# Substitutions in an antibody against the XisI protein

The surface covered in this study belonged to XisI, a bacterial protein. It combined a helix and its following loop, a few strand residues, and a second loop leading into another helix, so it offered aromatic rings, exposed backbone and charges of both signs. The binder was an antibody Fv. All structures and outcomes were computed, and none was checked by experiment.

Target sequence: MDKLAKYRQLVKNILSEYTQYKPTCNDLEIQAIFDEQKEHYQVVTFGWEGEKYVHYCLIHIDLKSDKIWIQWNMTEQDIAEDLVRLGVPKKDIVIGFHPPILRQLTDYAVG

Starting Fv: VH: QVQLQESGAEVMKPGASVKISCKATGYTNRKLLLEWMKQRPGGGLEYIGEIWLYFGLVYYNEKFKGKATFTADTSSNTAYMQLSSLTSEDSAVYYCARREGRGTYWGQGTTLTVSS VL: DIELTQSPATLSVTPGDSVSLSCRASQSVEMFLHWYQQKSHEPPRLLIKYADELLSGIPSRFSGSGSGTDFTLSINSVETEDFGMYFCGQRRFLRSTFGGGTKLEIK

Numbering runs sequentially along each chain, without an antibody scheme. Binder residues are marked heavy or light, and all others belong to the target. Each trial altered the current lead, initially the starting Fv, and was compared with it.

## Trial 1: heavy Y59H

Heavy Y59, in CDR-H2, rested against target Q20 and Y21. Heavy Y59H was predicted to make a looser binder than the current lead. Histidine kept both neighbours, but its smaller, more polar ring may have covered them less well. Light E53 also came near target E81, a like charge.

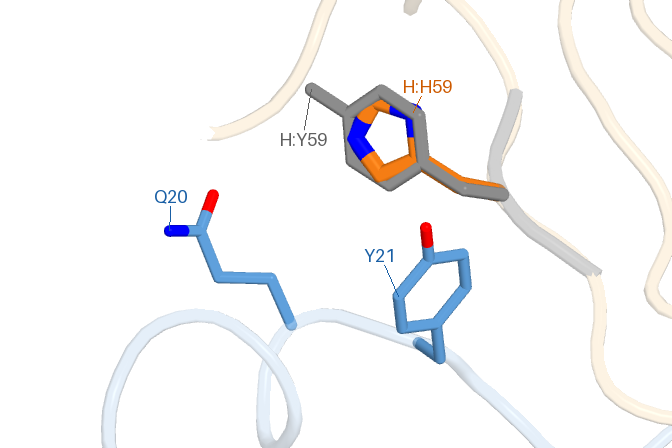
Heavy Y59H beside target Q20 and Y21, with the old side chain gray, the new one orange and target residues blue. Throughout, dashed lines are the polar contacts of just the one model drawn; a bond that most other predictions lack is treated as absent in the text.

## Trial 2: heavy Y59F + light F32G

Heavy Y59 was varied again, together with light F32 of CDR-L1, which lay against target D82, R85 and L86. The variant showed a computed loss in affinity. Heavy F59 still met Q20 and Y21, whereas light G32 held no lasting contact. Removing a ring from the target helix was the likelier cost, although the two substitutions were not separated.

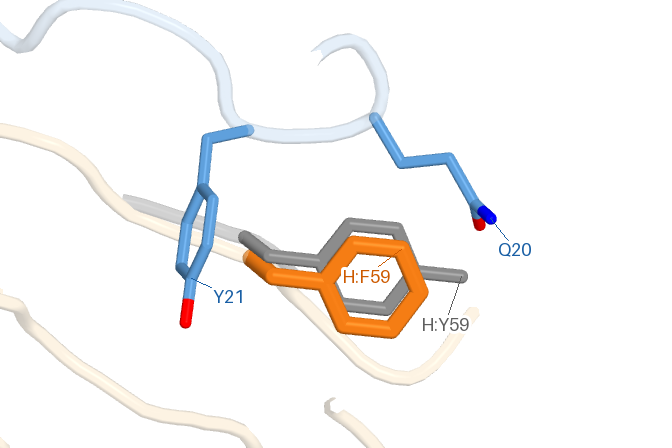
Heavy Y59F with target Q20 and Y21.

## Trial 3: heavy K31N + heavy F55P

Heavy K31, in CDR-H1, ran along target M74, T75 and E76, while heavy F55, in CDR-H2, touched Y56, L58 and M74. With both replaced, predicted affinity stayed about the same, and the current lead was retained.

The asparagine only grazed the target, the proline met T45 and Y56, and heavy R30 lost its hold on Y56. New contacts may have compensated: heavy Y54 settled against Y56 and M74, and heavy W52 hydrogen-bonded to Y21.

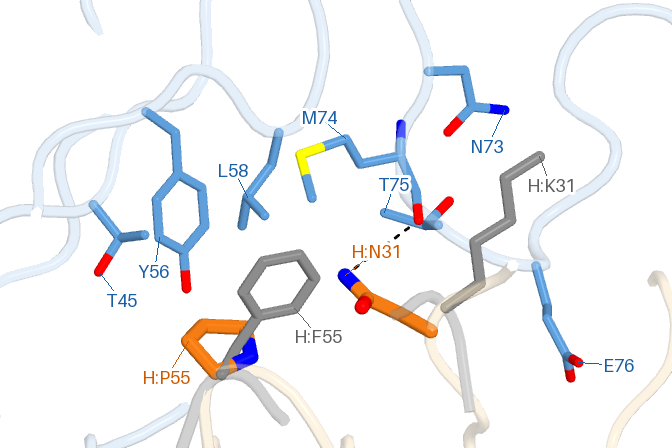
Heavy K31N + heavy F55P with target T45, Y56, L58 and N73 through E76.

## Trial 4: heavy R30T + heavy G56R

Heavy R30, in CDR-H1, leaned on target Y56 and hydrogen-bonded to it. Heavy G56, in CDR-H2, bonded to T24 through its backbone. Given these substitutions, the modelled complex was less stable. Heavy R56 preserved the backbone bonds and added packing on T24, but heavy T30 merely brushed M74. The lost link to Y56 was a plausible cause, as was strain from replacing a loop glycine.

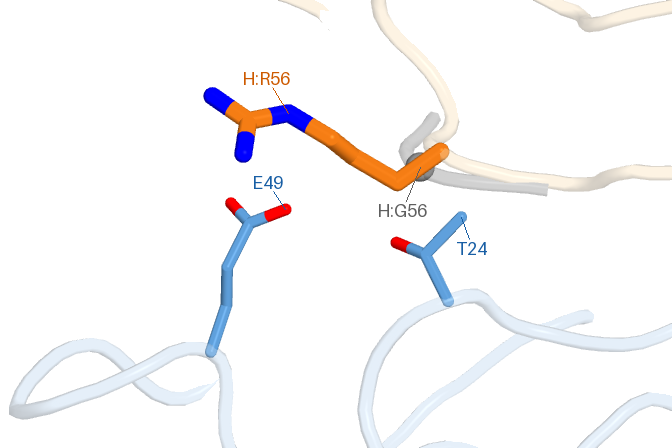
Heavy G56R with target T24 and E49.

## Trial 5: heavy R99N + light F32L

Heavy R99, in CDR-H3, only skimmed target E76, while light F32 covered D82, R85 and L86. The pair was expected to loosen binding relative to the current lead. Heavy N99 remained marginal, and light L32 kept R85 and L86 but lost D82. A branched side chain may have covered this helix less fully than a flat ring.

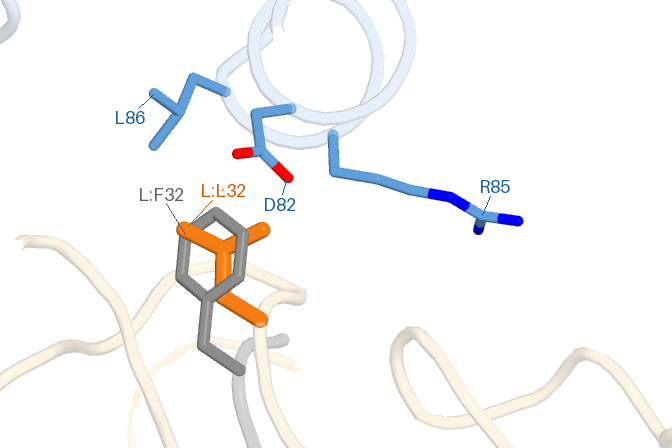
Light F32L with target D82, R85 and L86.

## Trial 6: heavy L57I

Heavy L57, in CDR-H2, nestled against target Y21 and P23. In the event of heavy L57I, predicted affinity fell sharply. The variant could not be placed on the target with confidence, so no new contacts could be read. Isoleucine branches closer to the backbone than leucine, which may have disturbed a close fit or the neighbouring backbone bonds of heavy G56 and heavy V58.

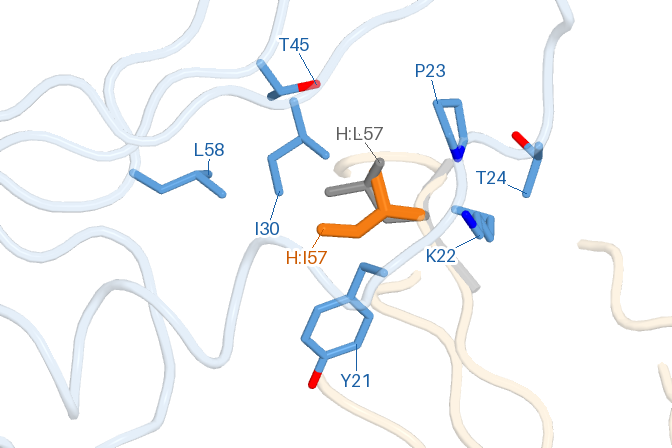
Heavy L57I with target Y21 through T24, I30, T45 and L58.

## Trial 7: heavy R99N

Heavy R99, with its faint touch on target E76, was now replaced alone. The variant showed a computed gain in affinity and became the current lead.

The contacts did not explain the gain: the asparagine had no steady partner, two packing contacts disappeared elsewhere, and heavy E100 approached the like-charged E76. An effect on the shape of CDR-H3 was possible. The result also pointed to light F32L as the liability in trial 5.

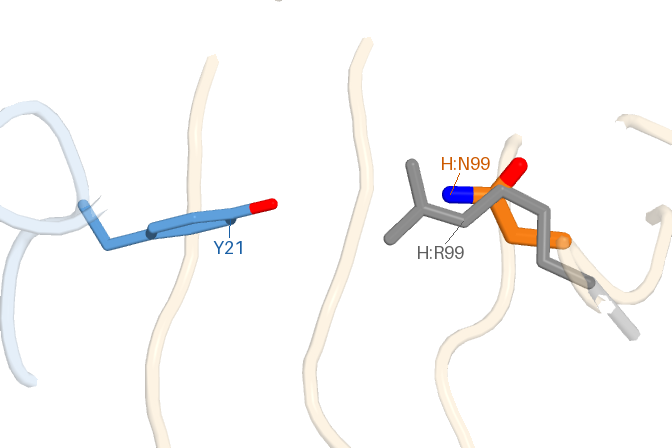
Heavy R99N with target Y21.

## Trial 8: heavy R98K + light Y50D

Heavy R98, in CDR-H3, formed a salt bridge with target E76, and light Y50, in CDR-L2, lay against R85. With both substitutions, the complex was predicted to be less stable.

The lysine kept its bridge, the aspartate made one with R85, and further bridges appeared nearby. However, light D50 also sat close to the acidic E81. That repulsion, the missing ring or the switch to lysine may have outweighed the added ion pairs.

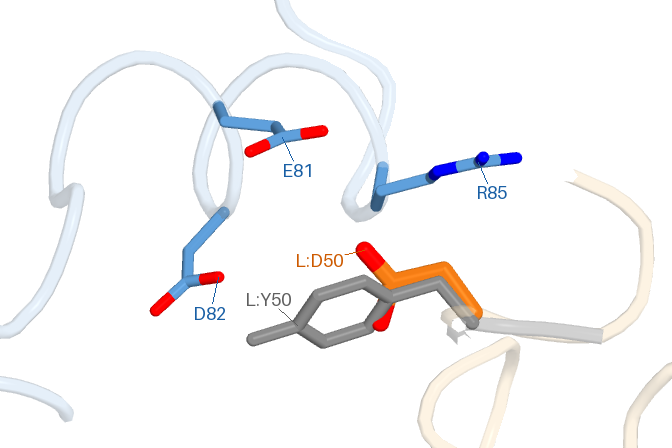
Light Y50D with target E81, D82 and R85.

## Trial 9: heavy L57P + light F32Y

In the current lead, heavy L57 touched target Y21, P23 and I30, and light F32 still covered D82, R85 and L86. The pair was predicted to make a far looser binder. No reliable bound arrangement emerged. Proline restricts the backbone and lacks leucine's reach, and trial 6 made heavy position 57 the main suspect, but the tyrosine's share remained unknown.

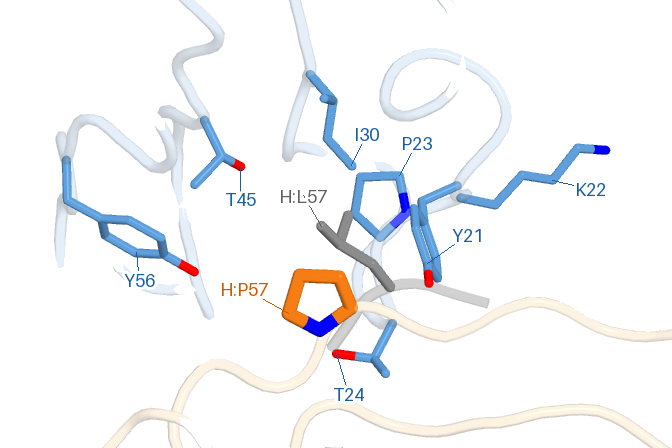
Heavy L57P with target Y21 through T24, I30, T45 and Y56.

## Trial 10: heavy L32K

Heavy L32, in CDR-H1, made only glancing contact with target E76. Heavy L32K gave a computed loss in affinity. Despite its opposite charge, the lysine formed no salt bridge and stayed just as peripheral. The contacts offered no clear cause, though leucine may have helped support its own loop.

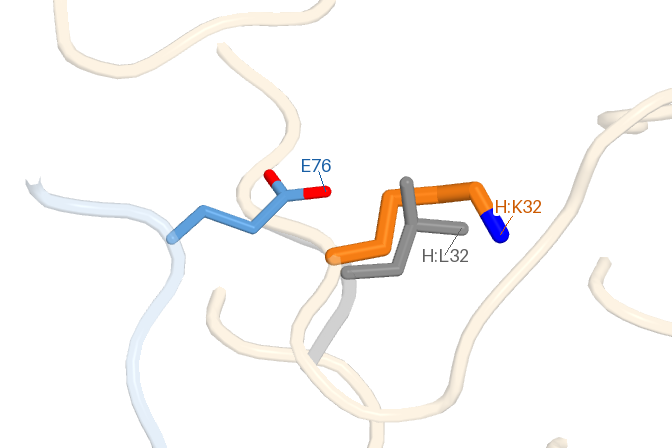
Heavy L32K with target E76.

## Trial 11: heavy Y54K + heavy V58E

Within CDR-H2, heavy Y54 had no persistent target contact, while heavy V58 lay against K22 and shared a backbone hydrogen bond with it. With both replaced, expected affinity decreased. The lysine hardly reached Y56. The glutamate kept the backbone bond and shifted its packing to T24, without bridging to K22. Two charges had arrived without partners, perhaps at a cost in lost hydration.

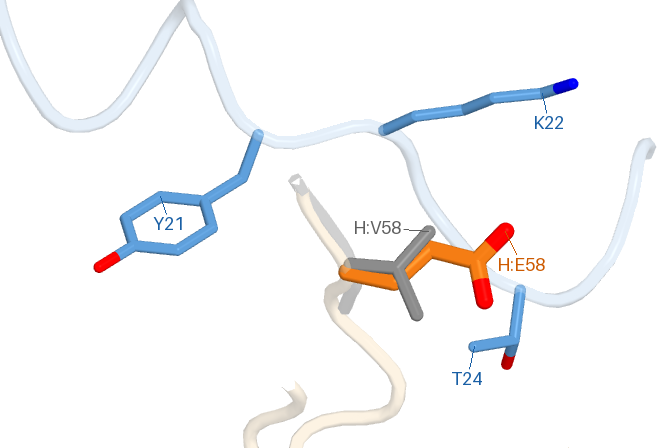
Heavy V58E with target Y21, K22 and T24.

## Trial 12: heavy E50D + light Y50R

Heavy E50, in CDR-H2, touched and hydrogen-bonded to target Y21, while light Y50 rested on R85. Carrying both substitutions, the modelled complex was less stable.

The aspartate kept both interactions with Y21. The arginine met E81 and R85 and bridged to D82, while light L94 lost Q20 and heavy V58 traded its packing on K22 for T24. These shifts did not single out a cause. As in trial 8, a new salt bridge did not ensure a predicted gain.

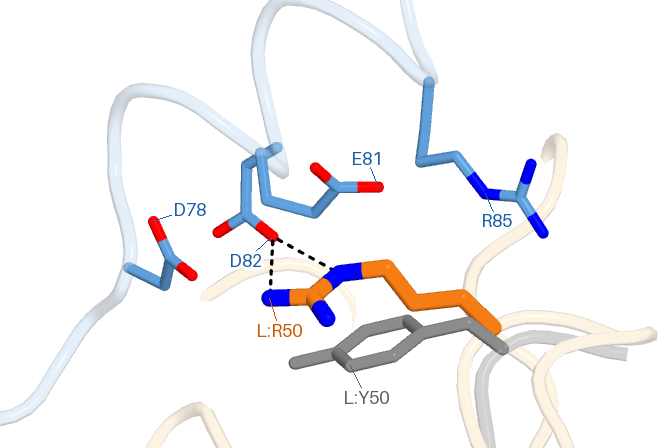
Light Y50R with target D78, E81, D82 and R85.

## Trial 13: heavy W52M + heavy Y54F

Heavy W52, in CDR-H2, sat against target Y18, Y21 and T75, and nearby heavy Y54 had no steady partner. The pair was predicted to make a tighter binder and became the current lead.

The methionine gave up Y18, kept Y21 and T75, and reached L58, while the phenylalanine met Y56. Heavy R30 also gained contact with M74, and heavy L33 with E76. A flexible nonpolar chain and a ring without a hydroxyl may have fitted this largely hydrophobic patch more closely, but neither could be credited alone.

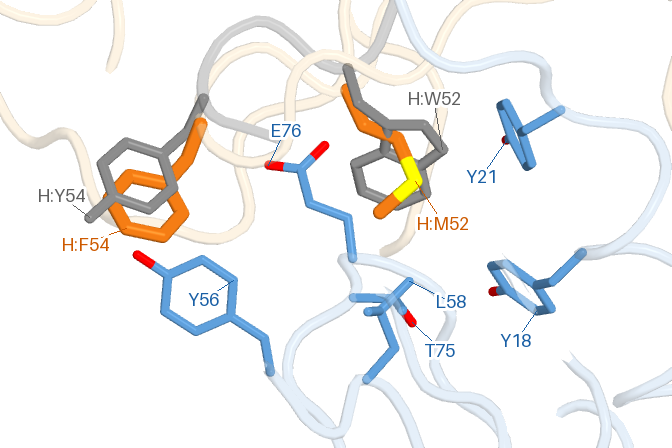
Heavy W52M + heavy Y54F with target Y18, Y21, Y56, L58, T75 and E76.

## Trial 14: heavy G101R + light M31L

Heavy G101, in CDR-H3, by now had no steady target contact, and light M31, in CDR-L1, touched R85. The variant showed a computed gain in affinity and became the current lead.

The arginine lay against D78, and the leucine kept R85. Light L94 gained a backbone hydrogen bond to E17, although CDR-L2 lost contacts with E81, D82 and R85. A long positive side chain plausibly suited the acidic loop, even without a salt bridge, but the leucine could also have contributed.

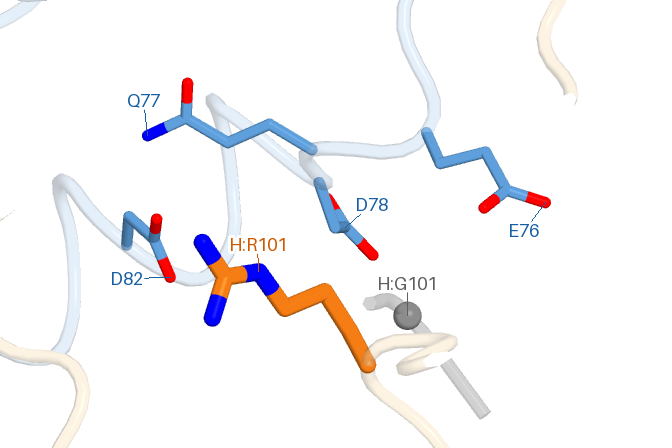
Heavy G101R with target E76, Q77, D78 and D82.

## Trial 15: heavy L32M + light F32H

Heavy L32 still only brushed target E76, while light F32 spanned D82, R85 and L86. With both replaced, predicted affinity decreased. The methionine remained peripheral and the histidine held no steady contact. Light E30 also lost L86, and light L31 lost R85. This suggested that the phenylalanine had steadied CDR-L1 against the helix, although heavy L32M may have shared the cost.

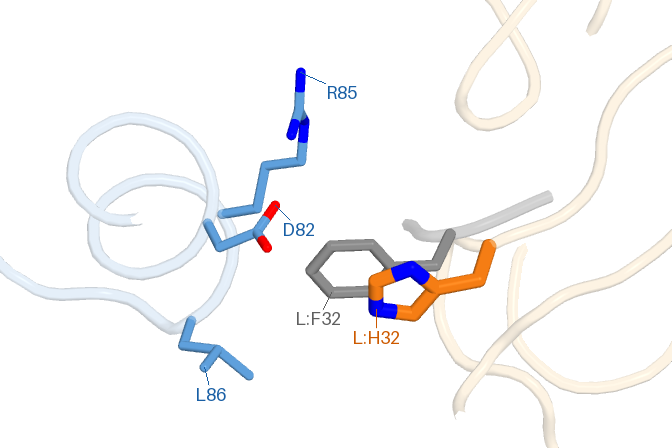
Light F32H with target D82, R85 and L86.

## The resulting design and what the target favored

The best design came from trial 14 and carried heavy W52M + heavy Y54F + heavy R99N + heavy G101R + light M31L. Its interface was modelled with confidence, and its predicted binding was far better than that of the starting Fv.

Final Fv: VH: QVQLQESGAEVMKPGASVKISCKATGYTNRKLLLEWMKQRPGGGLEYIGEIMLFFGLVYYNEKFKGKATFTADTSSNTAYMQLSSLTSEDSAVYYCARNERRGTYWGQGTTLTVSS VL: DIELTQSPATLSVTPGDSVSLSCRASQSVELFLHWYQQKSHEPPRLLIKYADELLSGIPSRFSGSGSGTDFTLSINSVETEDFGMYFCGQRRFLRSTFGGGTKLEIK

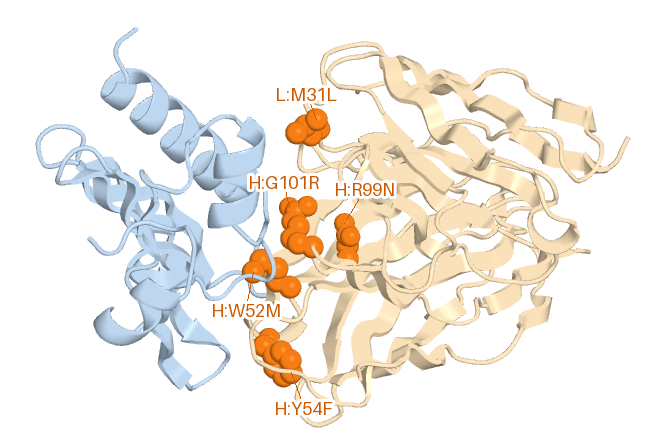
The whole final complex, with the target pale blue, the binder pale orange and side chains that differ from the start as orange spheres.

The predictions favored a largely nonpolar CDR-H2 over target Y21, P23, Y56 and L58. Leucine at heavy 57 appeared especially important, flanked by backbone bonds from heavy G56 and heavy V58 to T24 and K22. Tyrosine at heavy 59 covered Q20 and Y21, and heavy E50 hydrogen-bonded to Y21. Heavy M52 and heavy F54 were favored as a pair, although the latter's contact with Y56 did not persist in the final model.

Along the target loop from M74 to D78, the favored design used long basic side chains at heavy 31, 98 and 101, with asparagine at heavy 99. On the following helix it kept phenylalanine at light 32 over D82, R85 and L86, with light L31, light Y50 and light E53 gathered around R85.

Above all, the predictions argued against isoleucine or proline at heavy 57. They also disfavored variants that replaced light F32 or heavy L32, or traded light Y50 for a charge, though most of that evidence came from paired substitutions.